# Designing a minibinder against a SpoIIAA-like protein

The target is a SpoIIAA-like protein from Pseudomonadota, and the sequence used here may be a single domain of it.

Target sequence: MLEILAAPDHVAAYRLSGTLTVDDYDSLIADIEARLARHEKIGILADLTGFHDITLRAGARDLRYGFSKMFELRRFPREALISDKGWIETLVAIANPIIPFVEIRCFKPIEYEAALIWVSEIEGGPEA

Starting binder, 64 residues: NREEMMRIFDEGLDVFLEALRRIDEEMEEAEEEEGSEEARERRTAKRVAAFVYFYIYFYTYFFN

Modelled complex:
Amino acid sequence: MLEILAAPDHVAAYRLSGTLTVDDYDSLIADIEARLARHEKIGILADLTGFHDITLRAGARDLRYGFSKMFELRRFPREALISDKGWIETLVAIANPIIPFVEIRCFKPIEYEAALIWVSEIEGGPEA
Amino acid sequence: NREEMMRIFDEGLDVFLEALRRIDEEMEEAEEEEGSEEARERRTAKRVAAFVYFYIYFYTYFFN
């Protein structure tokens, strides 16, 4: 299930819960693309606290979208994942040094507000 | 060119998903026999890890 969370317009914030489907990812992609149309750079926050599983088709959709953006990585300077699962933190630590221009951080659920602030503090945001 | 890179990626993804589908079906049967939340979590973690490793592989292939 996908829920769009309250955030500044240049921040794409989502809660991803239960088993993620291709319809969930299509909705997420549409929202990301709309924000990219309005902002040169966007921050991304994904709250995975309630995340339990993902379908193969949804995972494939996510991979394809991410790869399609390989020449636009500078538009995604900060990405926050909200989770207390150690294996998620480990995968972020493995991936982050390999992918340039994008800083990915894992935050605990209690750190939600700090995560939101952090992804909001990017170049070209709407704050004065 | 970008279109050709996406075509190569899509072809590799199709092969990867077919292999992963077979492995995932075996893990699902084992998860059902064990019937624990920990078994489900392990299956999910392995699937997500496989997605991440696939992405990293193709990223380094095109940029190294």

The target's site is a largely hydrophobic surface of helices and loops. L56, A60, L63, F67, M70 and F71 form one side, and W87, L91, I94, I98 and I99 the other, while D53, R64 and K85 supply charges. The binder meets this surface with two helices.

All structures and outcomes here come from computation, and no affinity has been measured. Each design mutates the current lead, the best binder so far, and is compared with it.

## 1. A45L

Q: What does A45L, in the binder's second helix, do to the starting design?

A: The predicted effect is negative, so the starting design remains the current lead. Alanine and leucine both rest against target W87, but with leucine, binder D10 stops packing against target R64 and binder Y53 leaves target I94. The larger side chain may nudge the binder out of its seat.

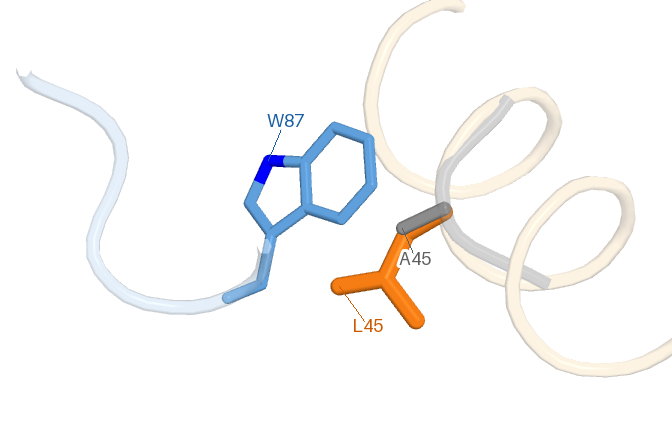
A45L is shown beside target W87, with the old side chain in gray, the new one in orange and the target in blue. In every panel, a dashed line is a polar contact in that particular model; the description keeps to bonds found in a majority of the models.

## 2. D10Y

Q: How does D10Y, an acid-to-aromatic mutation in the first helix, fare?

A: It ranks far worse and is dropped. Binder D10 lies against target R64 and forms a salt bridge with it, which neutral tyrosine cannot do. The lost charge pair is a plausible cause, although the mutant cannot be placed reliably on the target.

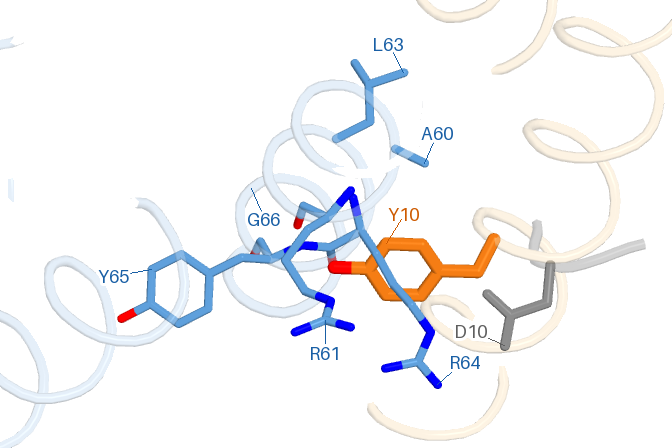
D10Y is laid onto the earlier design's pose, near target A60, R61, L63 and R64.

## 3. T44N/R47Y/I56V

Q: What happens when T44N/R47Y/I56V alters the second helix?

A: The combination is predicted to destabilize the complex greatly and is not kept. In the current lead, binder T44 hydrogen-bonds to target D53 and the H52 backbone. Binder R47 pairs with target D53 and bonds to the I54 backbone, while binder I56 touches target A95 and I98. Disrupting the polar network may be costly, but no dependable binding mode emerges and no single mutation can be blamed.

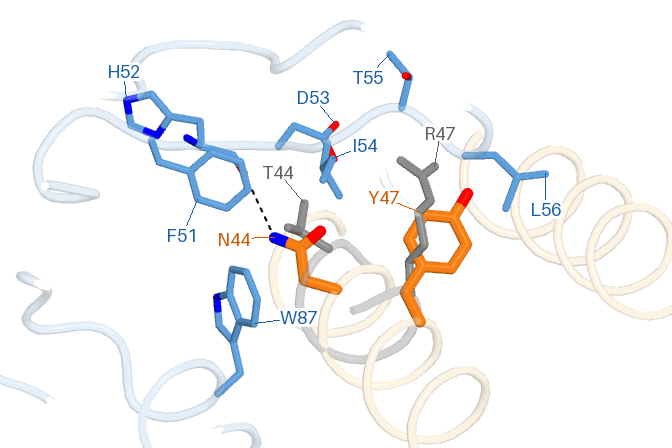
T44N and R47Y appear with target residues F51 through L56 and W87.

## 4. L17W/E41F/A45V

Q: How does the design respond to L17W/E41F/A45V, which adds bulk to both helices?

A: Predicted affinity decreases sharply, and the current lead stands. Before mutation, binder L17 meets target A60, binder A45 meets target W87, and binder E41 lies against target K85 and hydrogen-bonds to W87. Phenylalanine cannot make that bond, and any of the larger side chains might crowd the site. The mutant's placement is too uncertain to tell.

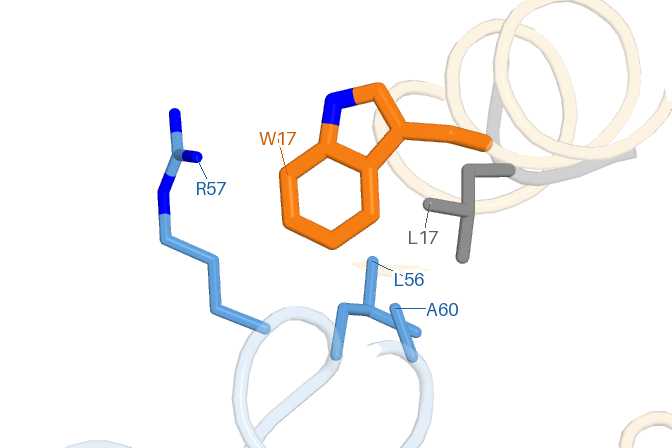
L17W is drawn near target L56, R57 and A60.

## 5. I56W

Q: What follows from I56W, which puts a large ring in the second helix?

A: The design ranks worse and is set aside. Binder I56 contacts target A95 and I98, whereas tryptophan keeps only I98, and binder Y53 loses target I94. The broad, rigid ring probably fits this patch less well than an aliphatic side chain.

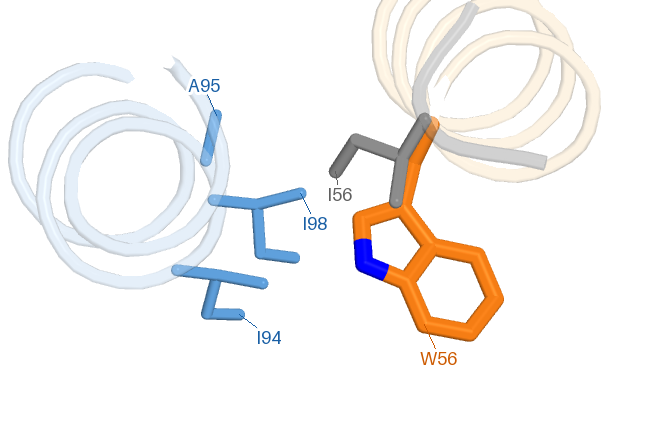
I56W is shown with target I94, A95 and I98.

## 6. E28R

Q: What does the charge reversal E28R do in the first helix?

A: Predicted affinity increases, and E28R joins the current lead. Neither side chain touches the target consistently, so direct contacts do not explain the gain. Elsewhere, binder R40 now meets target H52, and binder R47 stops packing against target L56. An indirect electrostatic effect in this glutamate-rich stretch of the binder is one possibility.

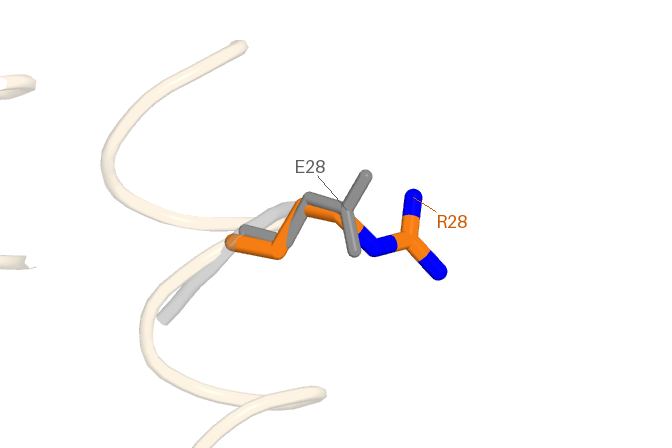
E28R is shown with no target residue close enough to draw.

## 7. F51M

Q: How does F51M, trading a ring for a flexible chain in the binder's second helix, compare?

A: The predicted effect is about neutral, and the current lead keeps phenylalanine. Methionine retains target G59 and L63 but gives up target L56, while binder Y55 gains a hydrogen bond to the backbone of target G66. These changes may offset each other.

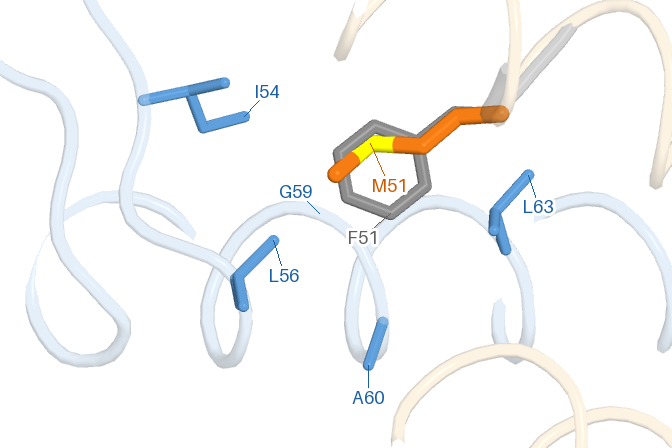
The binder's F51M appears among target I54, L56, G59, A60 and L63.

## 8. M6W/F9N/T44F

Q: What comes of M6W/F9N/T44F, spanning both helices?

A: The predicted effect is strongly negative, and none is retained. Binder M6 and F9 together cover target L63, R64, F67 and S68, and binder T44 hydrogen-bonds to the target loop at H52 and D53. The mutations put a polar group on a hydrophobic face and remove threonine's hydroxyl. Either could hurt, as could tryptophan's bulk, but the mutant yields no trustworthy complex to inspect.

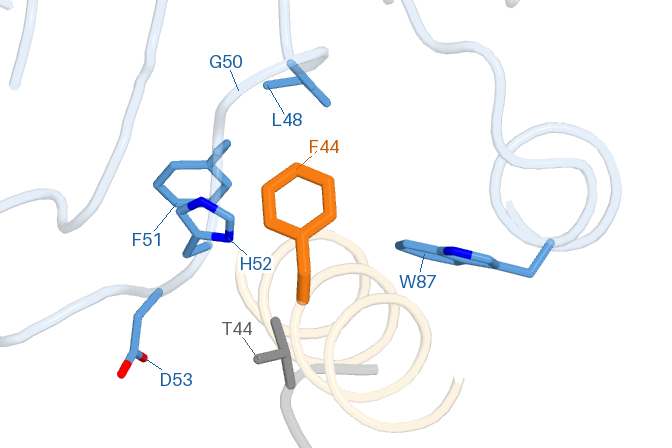
T44F is shown near target F51, H52, D53 and W87.

## 9. M6F

Q: What is the effect of M6F in the first helix?

A: It ranks far worse, leaving the current lead unchanged. Methionine reaches target R64, F67 and S68, while phenylalanine misses R64. Binder Y55 also loses target F67, although binder V48 picks up target F51. In this sequence background, the stiffer ring may disturb the packing around target F67.

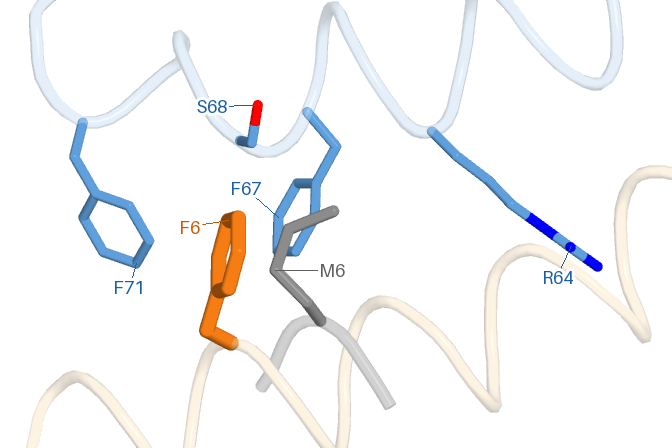
M6F is drawn with target R64, F67, S68 and F71.

## 10. A49G

Q: What happens when A49G removes a methyl group from the second helix?

A: The mutation is predicted to destabilize the complex and is discarded. Alanine sits against target L91, which glycine hardly reaches. Binder F63 also loses target F71, while binder V48 gains target F51. Both the missing methyl and glycine's low helix propensity could contribute.

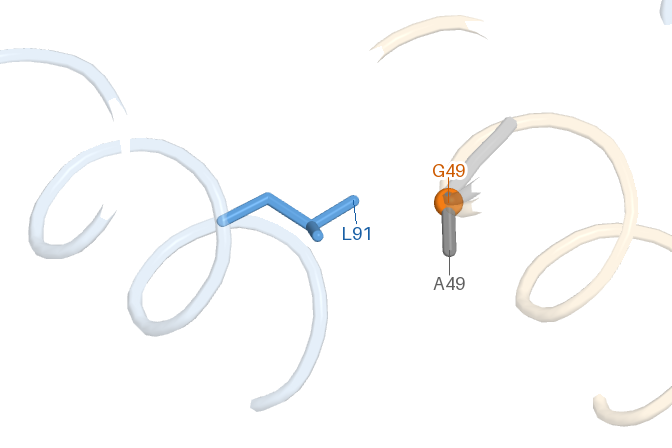
A49G is shown next to target L91.

## 11. L17Q

Q: How does L17Q, a polar mutation in the first helix, fare?

A: Predicted affinity decreases, so leucine stays. Both residues contact target A60. Elsewhere, binder R43 gains a salt bridge to target D53 and binder R47 regains target L56, but binder R40 leaves target H52. An amide is probably a poorer partner than leucine for this nonpolar spot.

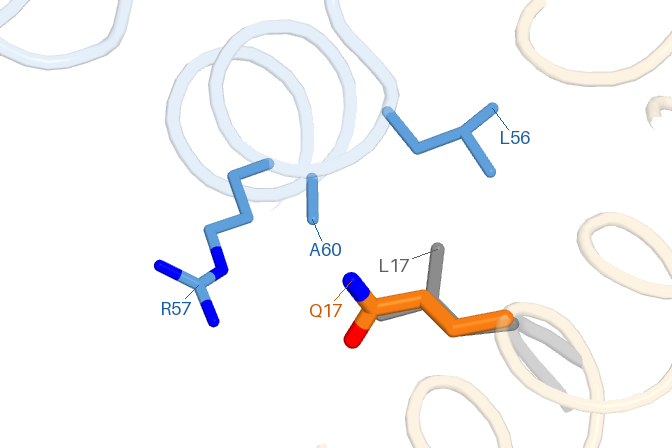
L17Q appears beside target L56, R57 and A60.

## 12. V48G/F54L/Y59V

Q: What results from V48G/F54L/Y59V, which shrinks side chains along the second helix?

A: This design ranks far worse and goes no further. In the current lead, binder V48 meets target W87, binder F54 grazes target L63, and binder Y59 rests on target L73 and P100. The mutant has no reliably modelled position. Lost hydrophobic surface and a glycine within the helix are plausible causes, but they cannot be separated.

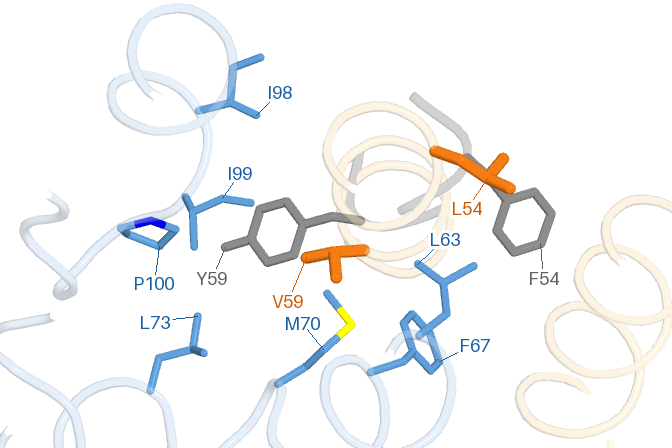
Y59V and F54L are laid onto the earlier design's pose, near target L63, M70, L73 and P100.

## 13. Y59F/F62M/F63M

Q: What does Y59F/F62M/F63M do at the end of the second helix?

A: Predicted affinity is essentially unchanged, and the mutations are not adopted. Binder F59 keeps target L73 and P100, binder M62 keeps target F67, and each adds target M70. Binder M63 holds target M70 but loses F71. This end of the helix appears to accept different hydrophobic residues, at least in this combination.

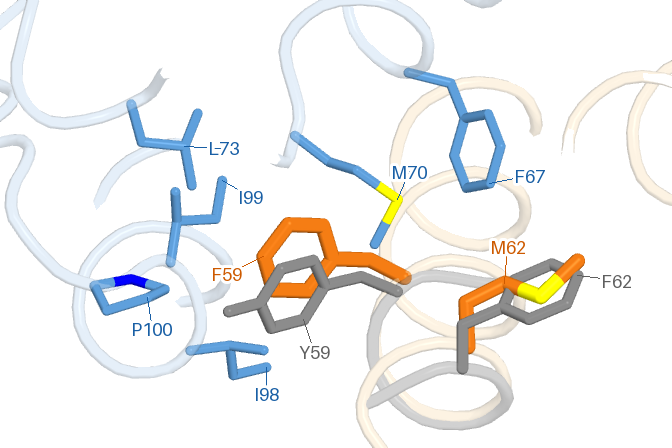
Y59F and F62M are shown with target F67, M70, L73 and P100.

## 14. M6F/R47K/I56L

Q: How does M6F/R47K/I56L, spanning both helices, compare?

A: It is predicted to stabilize the complex, and all three mutations join E28R in the current lead. Binder F6 again touches target F67 and S68 without R64. Binder K47 preserves arginine's salt bridge to target D53 and its bond to the I54 backbone, and also packs against target L56. Leucine at binder position 56 keeps target A95 and I98 and adds I99.

Target R64 now packs with binder L13 instead of D10 and gains a salt bridge from binder D14. Binder T44 loses its hydrogen bond to target D53 but settles against H52. Since M6F alone ranks far worse, its companions presumably either outweigh its cost or help accommodate the ring. Neither is tested alone.

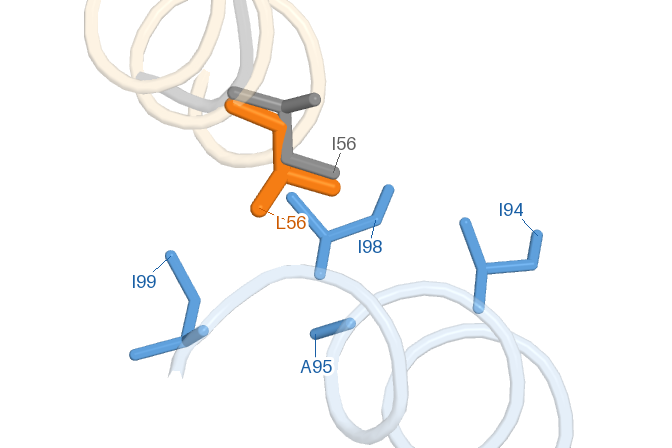
I56L is drawn with target I94, A95, I98 and I99.

## 15. F58A

Q: What happens when F58A removes a ring from the second helix?

A: The predicted effect is positive, and F58A is carried forward. Phenylalanine only brushes target F67, and alanine only brushes target M70. Elsewhere, binder F6 gains target R64 and F71, and binder D10 again packs against R64. Binder L13 and D14 give up that arginine, and binder Y53 loses target I94. Removing a bulky, little-used ring may let the first helix settle more favorably.

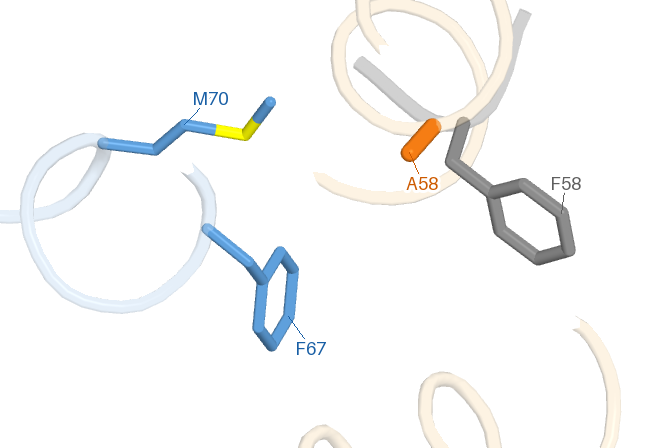
F58A appears near target F67 and M70.

## 16. V48W

Q: What happens when V48W adds a large ring to the second helix?

A: Predicted affinity decreases steeply, so valine stays. Tryptophan keeps valine's partners, target F51 and W87, and adds target L48 and L91. Binder M5, L13 and Y55 gain contacts too. However, binder F6 loses target F71, binder F16 loses target L63, and binder R40 loses its hydrogen bond to the backbone of target H52. The ring may act as a wedge, touching more locally while shifting the wider interface.

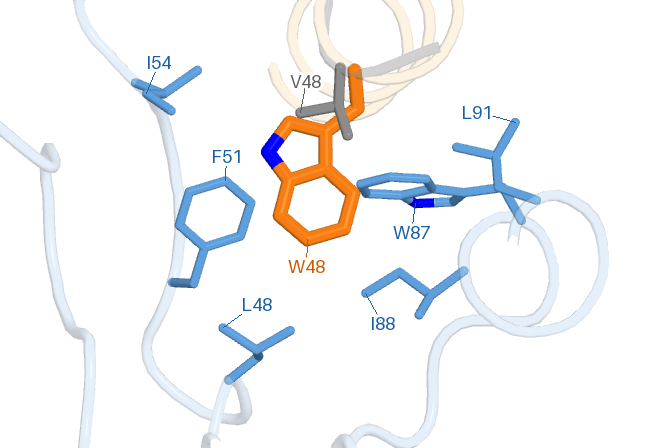
V48W is shown among target L48, F51, W87 and L91.

## The final design and what the target wants

The best design overall is design 15, which carries M6F/E28R/R47K/I56L/F58A. It ranks far better than the start, and its interface is predicted with confidence.

Final sequence: NREEMFRIFDEGLDVFLEALRRIDEEMREAEEEEGSEEARERRTAKKVAAFVYFYLYAYTYFFN

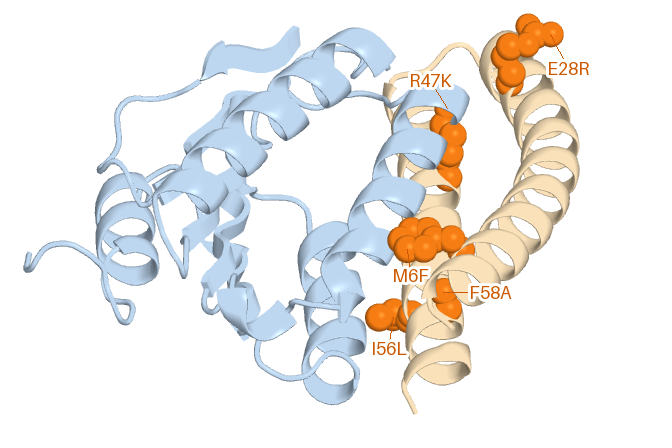
The whole final complex is shown with the target in pale blue, the binder in pale orange and side chains that differ from the start as orange spheres.

The predictions favor a broad hydrophobic face across both helices. Binder F6, F9, F51, Y55, Y59, F62 and F63 cover the target around L63, F67, M70 and F71. Methionine appears tolerated at binder position 51 and, in combination, at 62 and 63. Phenylalanine at binder position 6 is favored only alongside other mutations.

Elsewhere, they favor closely matched sizes: alanine at binder positions 45 and 49 and valine at 48, facing target W87 and L91. Leucine suits binder position 17, opposite target A60, and leucine or isoleucine suits binder position 56, beside target A95 and I98.

Polar contacts border this face in the modelled complex. Binder D10 pairs with target R64, binder E41 engages target K85 and W87, and lysine or arginine at binder position 47 pairs with target D53. Binder R40 and T44 hydrogen-bond to the backbone of target H52. Of these binder residues, only D10 is tested alone. Away from the main contacts, the predictions prefer arginine at binder position 28 and alanine at 58.

On the binder, they argue against replacing the acid at position 10 with tyrosine, making 17 polar, enlarging 45, putting glycine at 49, or placing tryptophan at 48 or 56.